Client: The target is an Archease domain-containing protein: MINENNYFDHDADIGIIGYGKSLEDSFEEAAEATFALMGDLSKVTPKESVSFEFEESDVELAFITWLNLLIAKAQANYLILASFKIKRMNNHWYGEGQGEPWRDEIERGIDVKGATLTMLSVKQTNGQWRSQCVVDV

The starting nanobody is: QLQLVESGGGLVQAGGSLRLSCTASGSTLFMGWFRQGPGKEREFVAYIWSSGGSTYYADSVKGRFTISRDNAKNTLYLQMNSLKSEDTAVYYCAAAYFAGGRLKWVWGKGTRVTVSS

Folding the sequences together gives this model.
Amino acid sequence: MINENNYFDHDADIGIIGYGKSLEDSFEEAAEATFALMGDLSKVTPKESVSFEFEESDVELAFITWLNLLIAKAQANYLILASFKIKRMNNHWYGEGQGEPWRDEIERGIDVKGATLTMLSVKQTNGQWRSQCVVDV
Amino acid sequence: QLQLVESGGGLVQAGGSLRLSCTASGSTLFMGWFRQGPGKEREFVAYIWSSGGSTYYADSVKGRFTISRDNAKNTLYLQMNSLKSEDTAVYYCAAAYFAGGRLKWVWGKGTRVTVSS
């Protein structure tokens, strides 16, 4: 569930935050928060997917890689993604986003060009993961 | 459902000024202006955060346009100065808000601005 706590103001750019009981859940919620900026995800019917794998031992860099691969693959395939899954096995990551091609019935929001290293943080506190960064719009 | 009501469009000479208004029926995360010129895709103009007032502008309007908000009235303003023929467009108010655990987008019906040379 996305709410005002998933976003923060950073010098006119938009910060996004994903929360979860697992690292993966926090990455998945952050992806949802990011794509919700670009369109009304409640109108998206997931019928196509993009998938990818990568190697990364640094979880903060993995977070940025995750978001930027989703953004790049969605843009390249003219998709709006609304469902997200990521899995970590040691330093190997398996990512997937599901959505559909853009259509006029899906109201557009603000384009997100990419996730940046600004305010980048992936931390666990009191049994909850928080993954955040500023996105470039 | 949140509703947006725009006003203030019209015909104005190049170099002139115009102020657009948009009233929201409820709370928003942020509000903004977009525009669609003849034969063009809709493009971003400016937005403002509802709680903190931080603003962001497209490069094409920086220094000429000022976005502001009256929180007591839930009203968004766009002051457009030094207008150019390239600014001719339908201007749409847009807002992001939360409903049902989701971020939603709503758009006004638009107000036409025509800049004559």

Consultant: Every structure and every change in binding here comes from prediction rather than measurement.

Client: Numbering sequentially along each chain, label the binder's K104Q/W105F variant as gain, loss or neutral for binding.

Consultant: A large predicted loss. In the starting design, binder W105 hydrogen-bonds to the backbone of target A36 and rests against L37, G109 and I110, while binder K104 only grazes target S42. The variant has no reliable pose. Phenylalanine is smaller and lacks tryptophan's ring NH, which may matter, but the two mutations aren't separated.

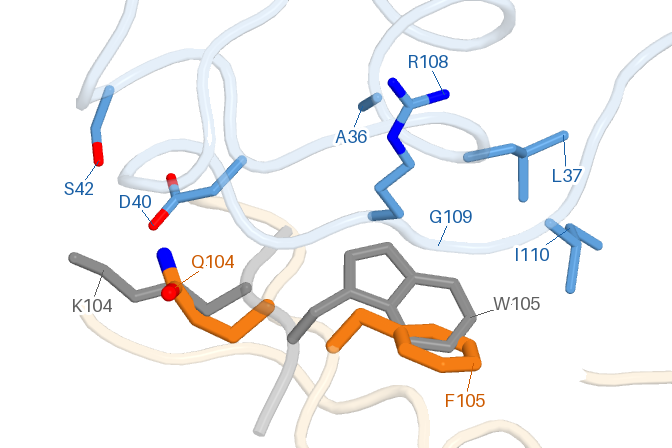
K104Q/W105F, with old side chains in gray, new ones in orange, and target residues including A36, L37, S42 and I110 in blue. Here and below, any dashes link polar atoms that lie close in one sampled model; the description keeps to bonds found in a majority of the models.

Client: Tell me plainly whether F98I/W105Y helps or harms binding.

Consultant: It harms predicted binding. Binder F98 lies against target I2, N3, E4 and Y7, and with both it and W105 replaced, the binder can't be placed with confidence. Each mutation shrinks a broad, flat side chain, so either could be responsible.

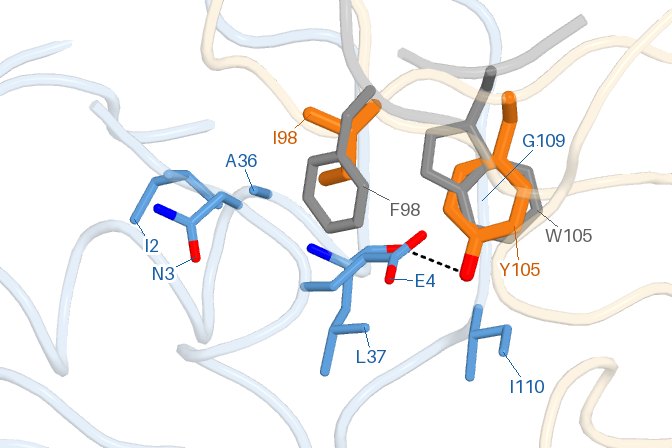
F98I/W105Y beside target I2, N3, E4, A36, L37 and I110.

Client: W105R: keep or toss, binding-wise?

Consultant: Toss; modelled binding worsens sharply, and no dependable pose remains. This design isolates binder position 105. Arginine can donate hydrogen bonds, but its flexible, charged side chain is probably a poor substitute for a large ring against the nonpolar target residues L37 and I110.

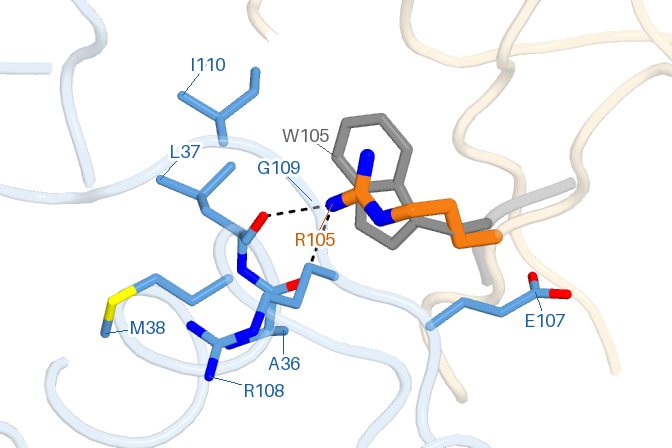
W105R with target A36, L37, G109 and I110.

Client: Report the expected binding outcome of G101A relative to the incumbent.

Consultant: Likely much impaired, so the starting design remains the incumbent. Binder G101 makes a backbone-to-backbone hydrogen bond with target I2, whereas the alanine variant has no credible placement. Alanine retains those backbone groups, so perhaps its methyl crowds the site or disfavors a loop shape that glycine allows.

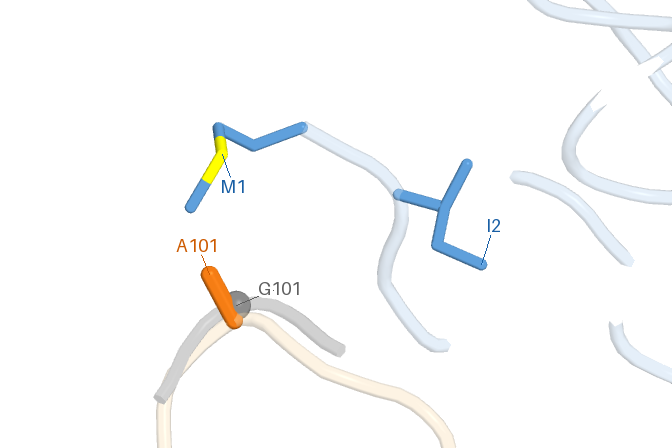
G101A next to target M1 and I2.

Client: How is the thermodynamic favorability of binding affected by Y47R?

Consultant: It is predicted to go up, and this design becomes the incumbent. Binder Y47 hydrogen-bonds to the backbone of target A12 and touches I14. Arginine keeps the bond and loses the I14 contact, while binder Y56 gains one with target D11. A positive charge may suit this acidic stretch of the target, although no salt bridge appears.

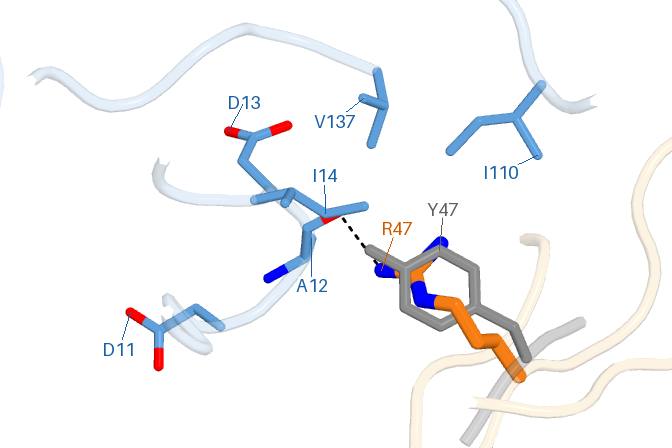
Y47R among target D11, A12, D13 and I14.

Client: Would L29F be a gain or a loss for binding?

Consultant: Neither one; computed binding is about the same, and the incumbent keeps L29. That leucine touches target Y7. Phenylalanine reaches E4 as well, but binder L103 loses its own contact with target Y7, so the larger side chain may simply trade one contact for another.

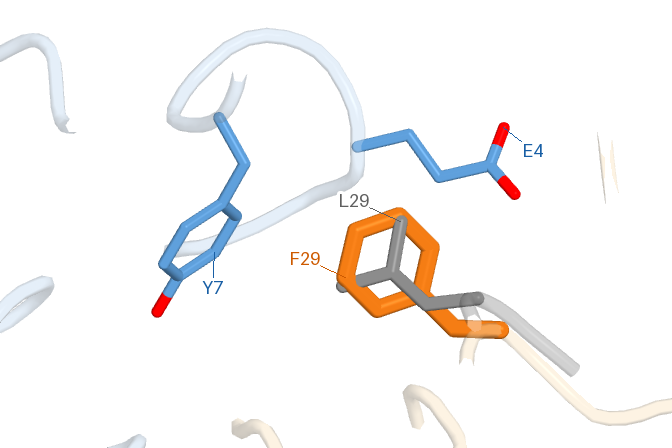
L29F alongside target E4 and Y7.

Client: Label the F30R variant as gain, loss or neutral.

Consultant: A large loss in predicted binding. In the incumbent, binder F30 sits against target I14; with arginine, the pose is uncertain. The likely cost is putting a charge where a hydrophobic ring covers a hydrophobic side chain, even though the target has acidic residues nearby.

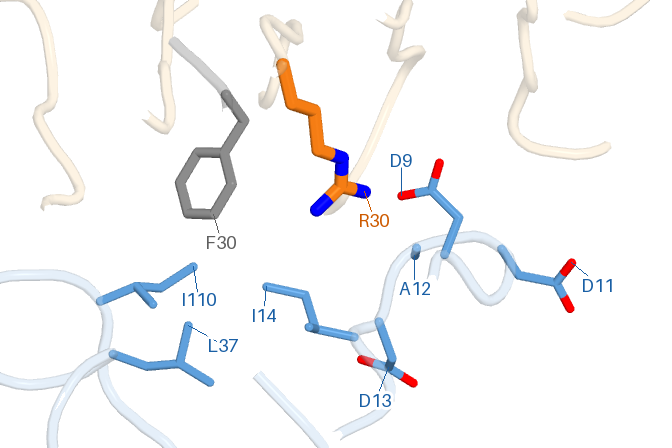
F30R with target D13, I14, L37 and I110.

Client: Plainly, does K104Q/W105N help or harm?

Consultant: It harms modelled binding severely. The incumbent's W105 hydrogen-bonds to the backbones of both target A36 and L37, while its K104 merely brushes target D40 and S42. The variant yields no trustworthy pose. Asparagine offers a hydrogen-bond donor but little nonpolar surface, a plausible cause, though K104Q may contribute.

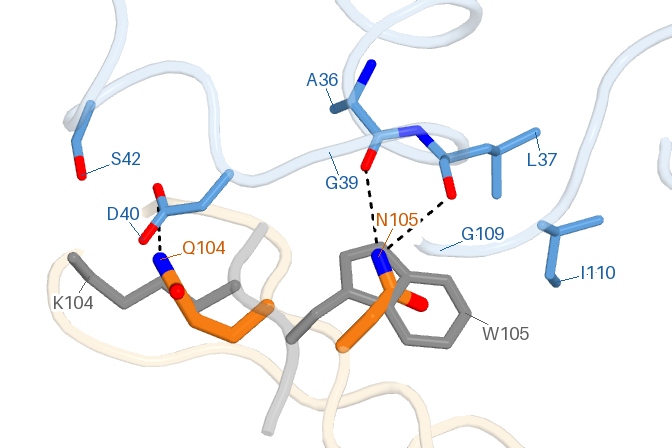
K104Q/W105N near target A36, L37, D40, S42 and I110.

Client: R47Y/W105Y: keep or toss?

Consultant: Toss; expected binding is far worse. The design undoes the earlier favorable mutation at binder position 47 and also replaces the tryptophan that grips target A36 and L37. With no convincing pose, the contacts can't show how the damage divides.

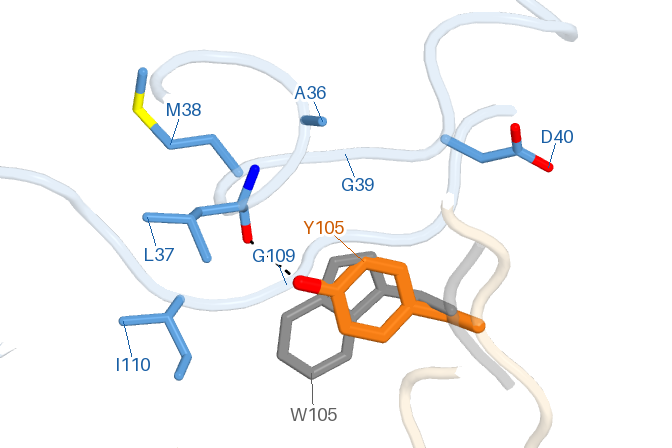
The W105Y mutation of this pair, with target A36, L37, G109 and I110.

Client: Report the expected outcome of W105Y alone relative to the incumbent.

Consultant: Binding is likely impaired, though less than with R47Y added. The binder's tyrosine still lies on target G109 and I110, but loses the packing against L37 and both backbone hydrogen bonds. Binder F34 also loses touch with target I110. A single ring apparently covers only part of the site that tryptophan spans.

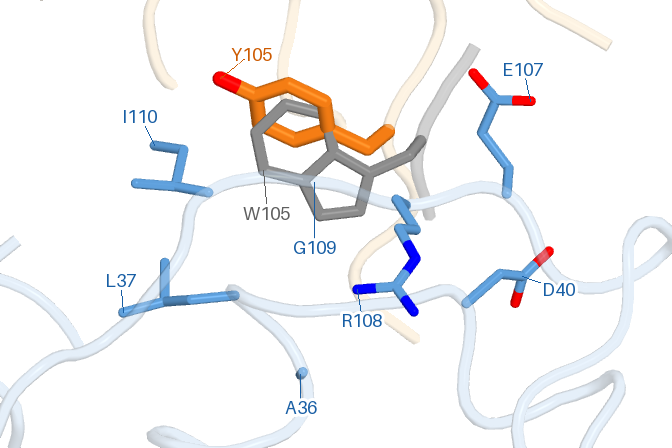
W105Y alone, beside target A36, L37, G109 and I110.

Client: How does R47Y/S54A affect the favorability of binding?

Consultant: It goes down steeply in the prediction. Binder R47 hydrogen-bonds to the backbone of target A12, and binder S54 to target D9; the variant's placement is unresolved. Alanine has no hydroxyl to offer the aspartate, which could explain the drop, but its effect isn't isolated from the reversion.

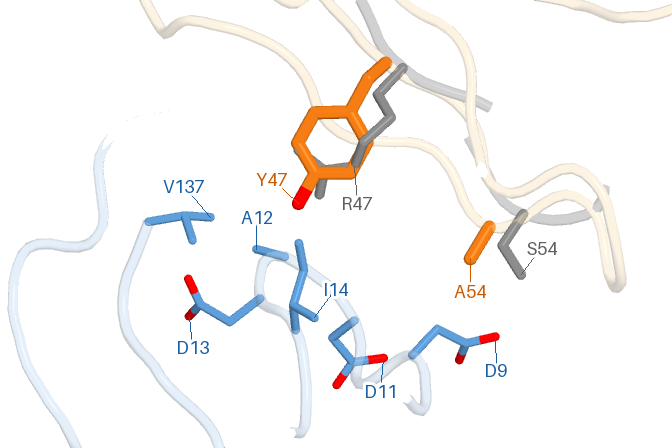
R47Y/S54A with target D9, D11, A12 and I14.

Client: Would K104H be a gain or a loss?

Consultant: A predicted gain, and it joins Y47R in the incumbent. The binder's lysine only skims target D40 and S42, whereas histidine settles against D40 and hydrogen-bonds to it. A compact ring may present its polar group to the aspartate better than a long, mobile lysine does.

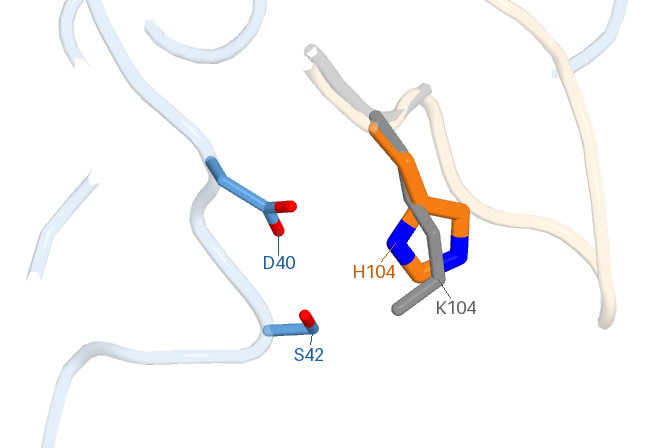
K104H next to target D40 and S42.

Client: Label R47Y/R102F as gain, loss or neutral.

Consultant: A gain in computed binding, so both mutations are carried forward with K104H. Binder R102 contacts target S42, and phenylalanine adds L41, a natural hydrophobic partner. The restored Y47 keeps the bond to target A12 and adds packing against I14 and I110. Binder F30 also reaches target I110. Binder W49 trades a hydrogen bond to target D9 for packing and a backbone bond at A12, which binder Y56 no longer touches.

Since arginine is favored at 47 in the earlier comparison, R102F is a tempting explanation, but no design isolates it.

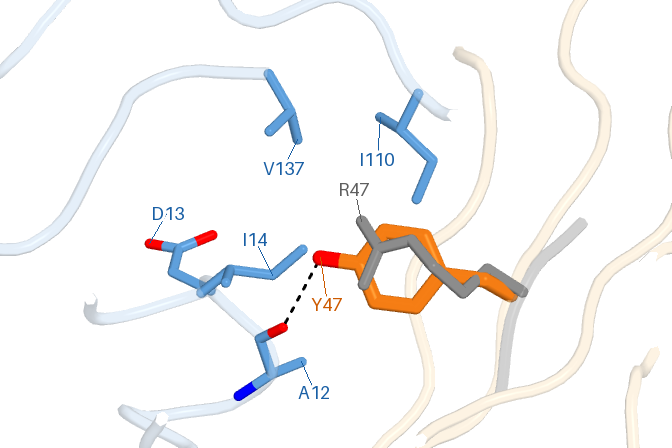
The R47Y mutation of this pair, among target A12, I14 and I110.

Client: Tell me plainly whether W49K helps or harms.

Consultant: It harms predicted binding greatly. Binder W49 spreads across target F8, D9, A12 and I14 and hydrogen-bonds to the A12 backbone. Lysine contacts only D9, forming a salt bridge. Binder F30 and Y47 lose some packing, and binder S54 loses its bond to target D9. New contacts from binder Y56, H104 and W105 don't make up the difference. The broad ring seems to support its neighbors in a way that one charge pair can't.

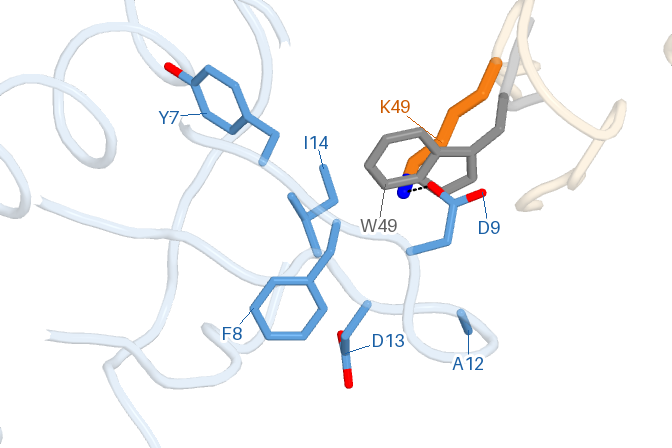
W49K with target F8, D9, A12 and I14.

Client: S54M: keep or toss, binding-wise?

Consultant: Toss; modelled binding is much worse. Binder S54 hydrogen-bonds to target D9 and touches A12. Methionine loses that bond and lays a nonpolar chain against the acidic D9 and D11. Binder W49 loses its hold on target A12, and binder Y47 parts from target I110, although W49 gains target Y7 and binder Y56 gains target A12. The extra bulk probably disturbs the surrounding fit.

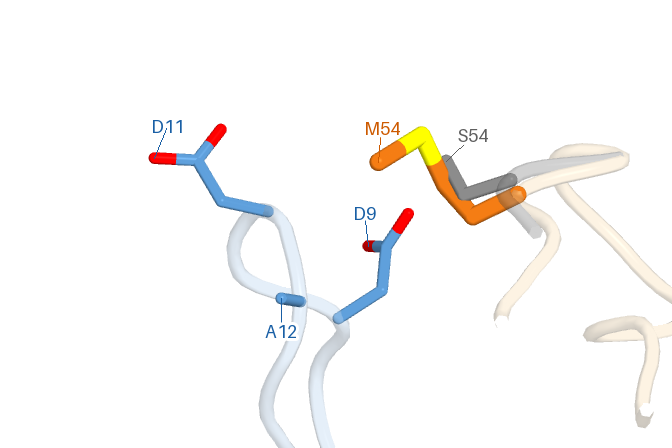
S54M beside target D9, D11 and A12.

Client: Which design is best overall?

Consultant: The one carrying R102F/K104H, with position 47 back at its original tyrosine. Its predicted binding is far better than the starting design's, and its interface is modelled with confidence.

Its sequence is: QLQLVESGGGLVQAGGSLRLSCTASGSTLFMGWFRQGPGKEREFVAYIWSSGGSTYYADSVKGRFTISRDNAKNTLYLQMNSLKSEDTAVYYCAAAYFAGGFLHWVWGKGTRVTVSS

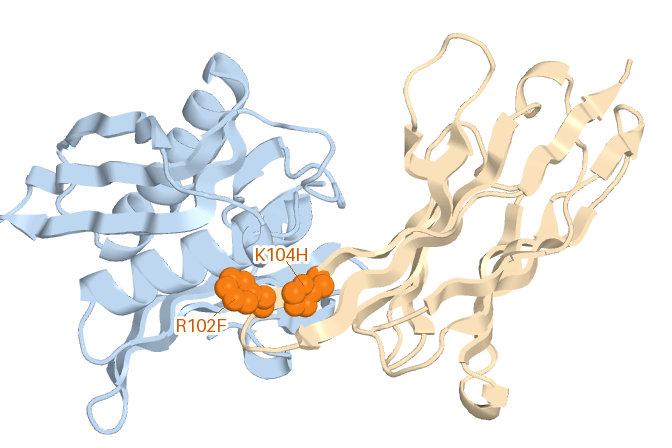
The whole final complex, with the target pale blue, the binder pale orange and the R102F/K104H side chains as orange spheres.

Client: What does this target want from a binder?

Consultant: The predictions favor aromatic side chains on its hydrophobic patches, secured by hydrogen bonds to its backbone. Binder W105 serves target A36, L37, G109 and I110, while binder W49 and F30 meet around target I14. Binder F98 covers target I2 and Y7, though its contribution isn't isolated.

They also favor small residues at two binder positions: glycine at 101, against the backbone of target I2, and serine at 54, bonding to target D9. Histidine at 104 suits target D40. Position 47 reaches the backbone of target A12 as either arginine or tyrosine, and the best design pairs tyrosine there with F102 against target L41.

The predictions argue against replacing W105, even with another aromatic, putting positive charges at binder 30 or 49, and adding bulk at 54 or 101.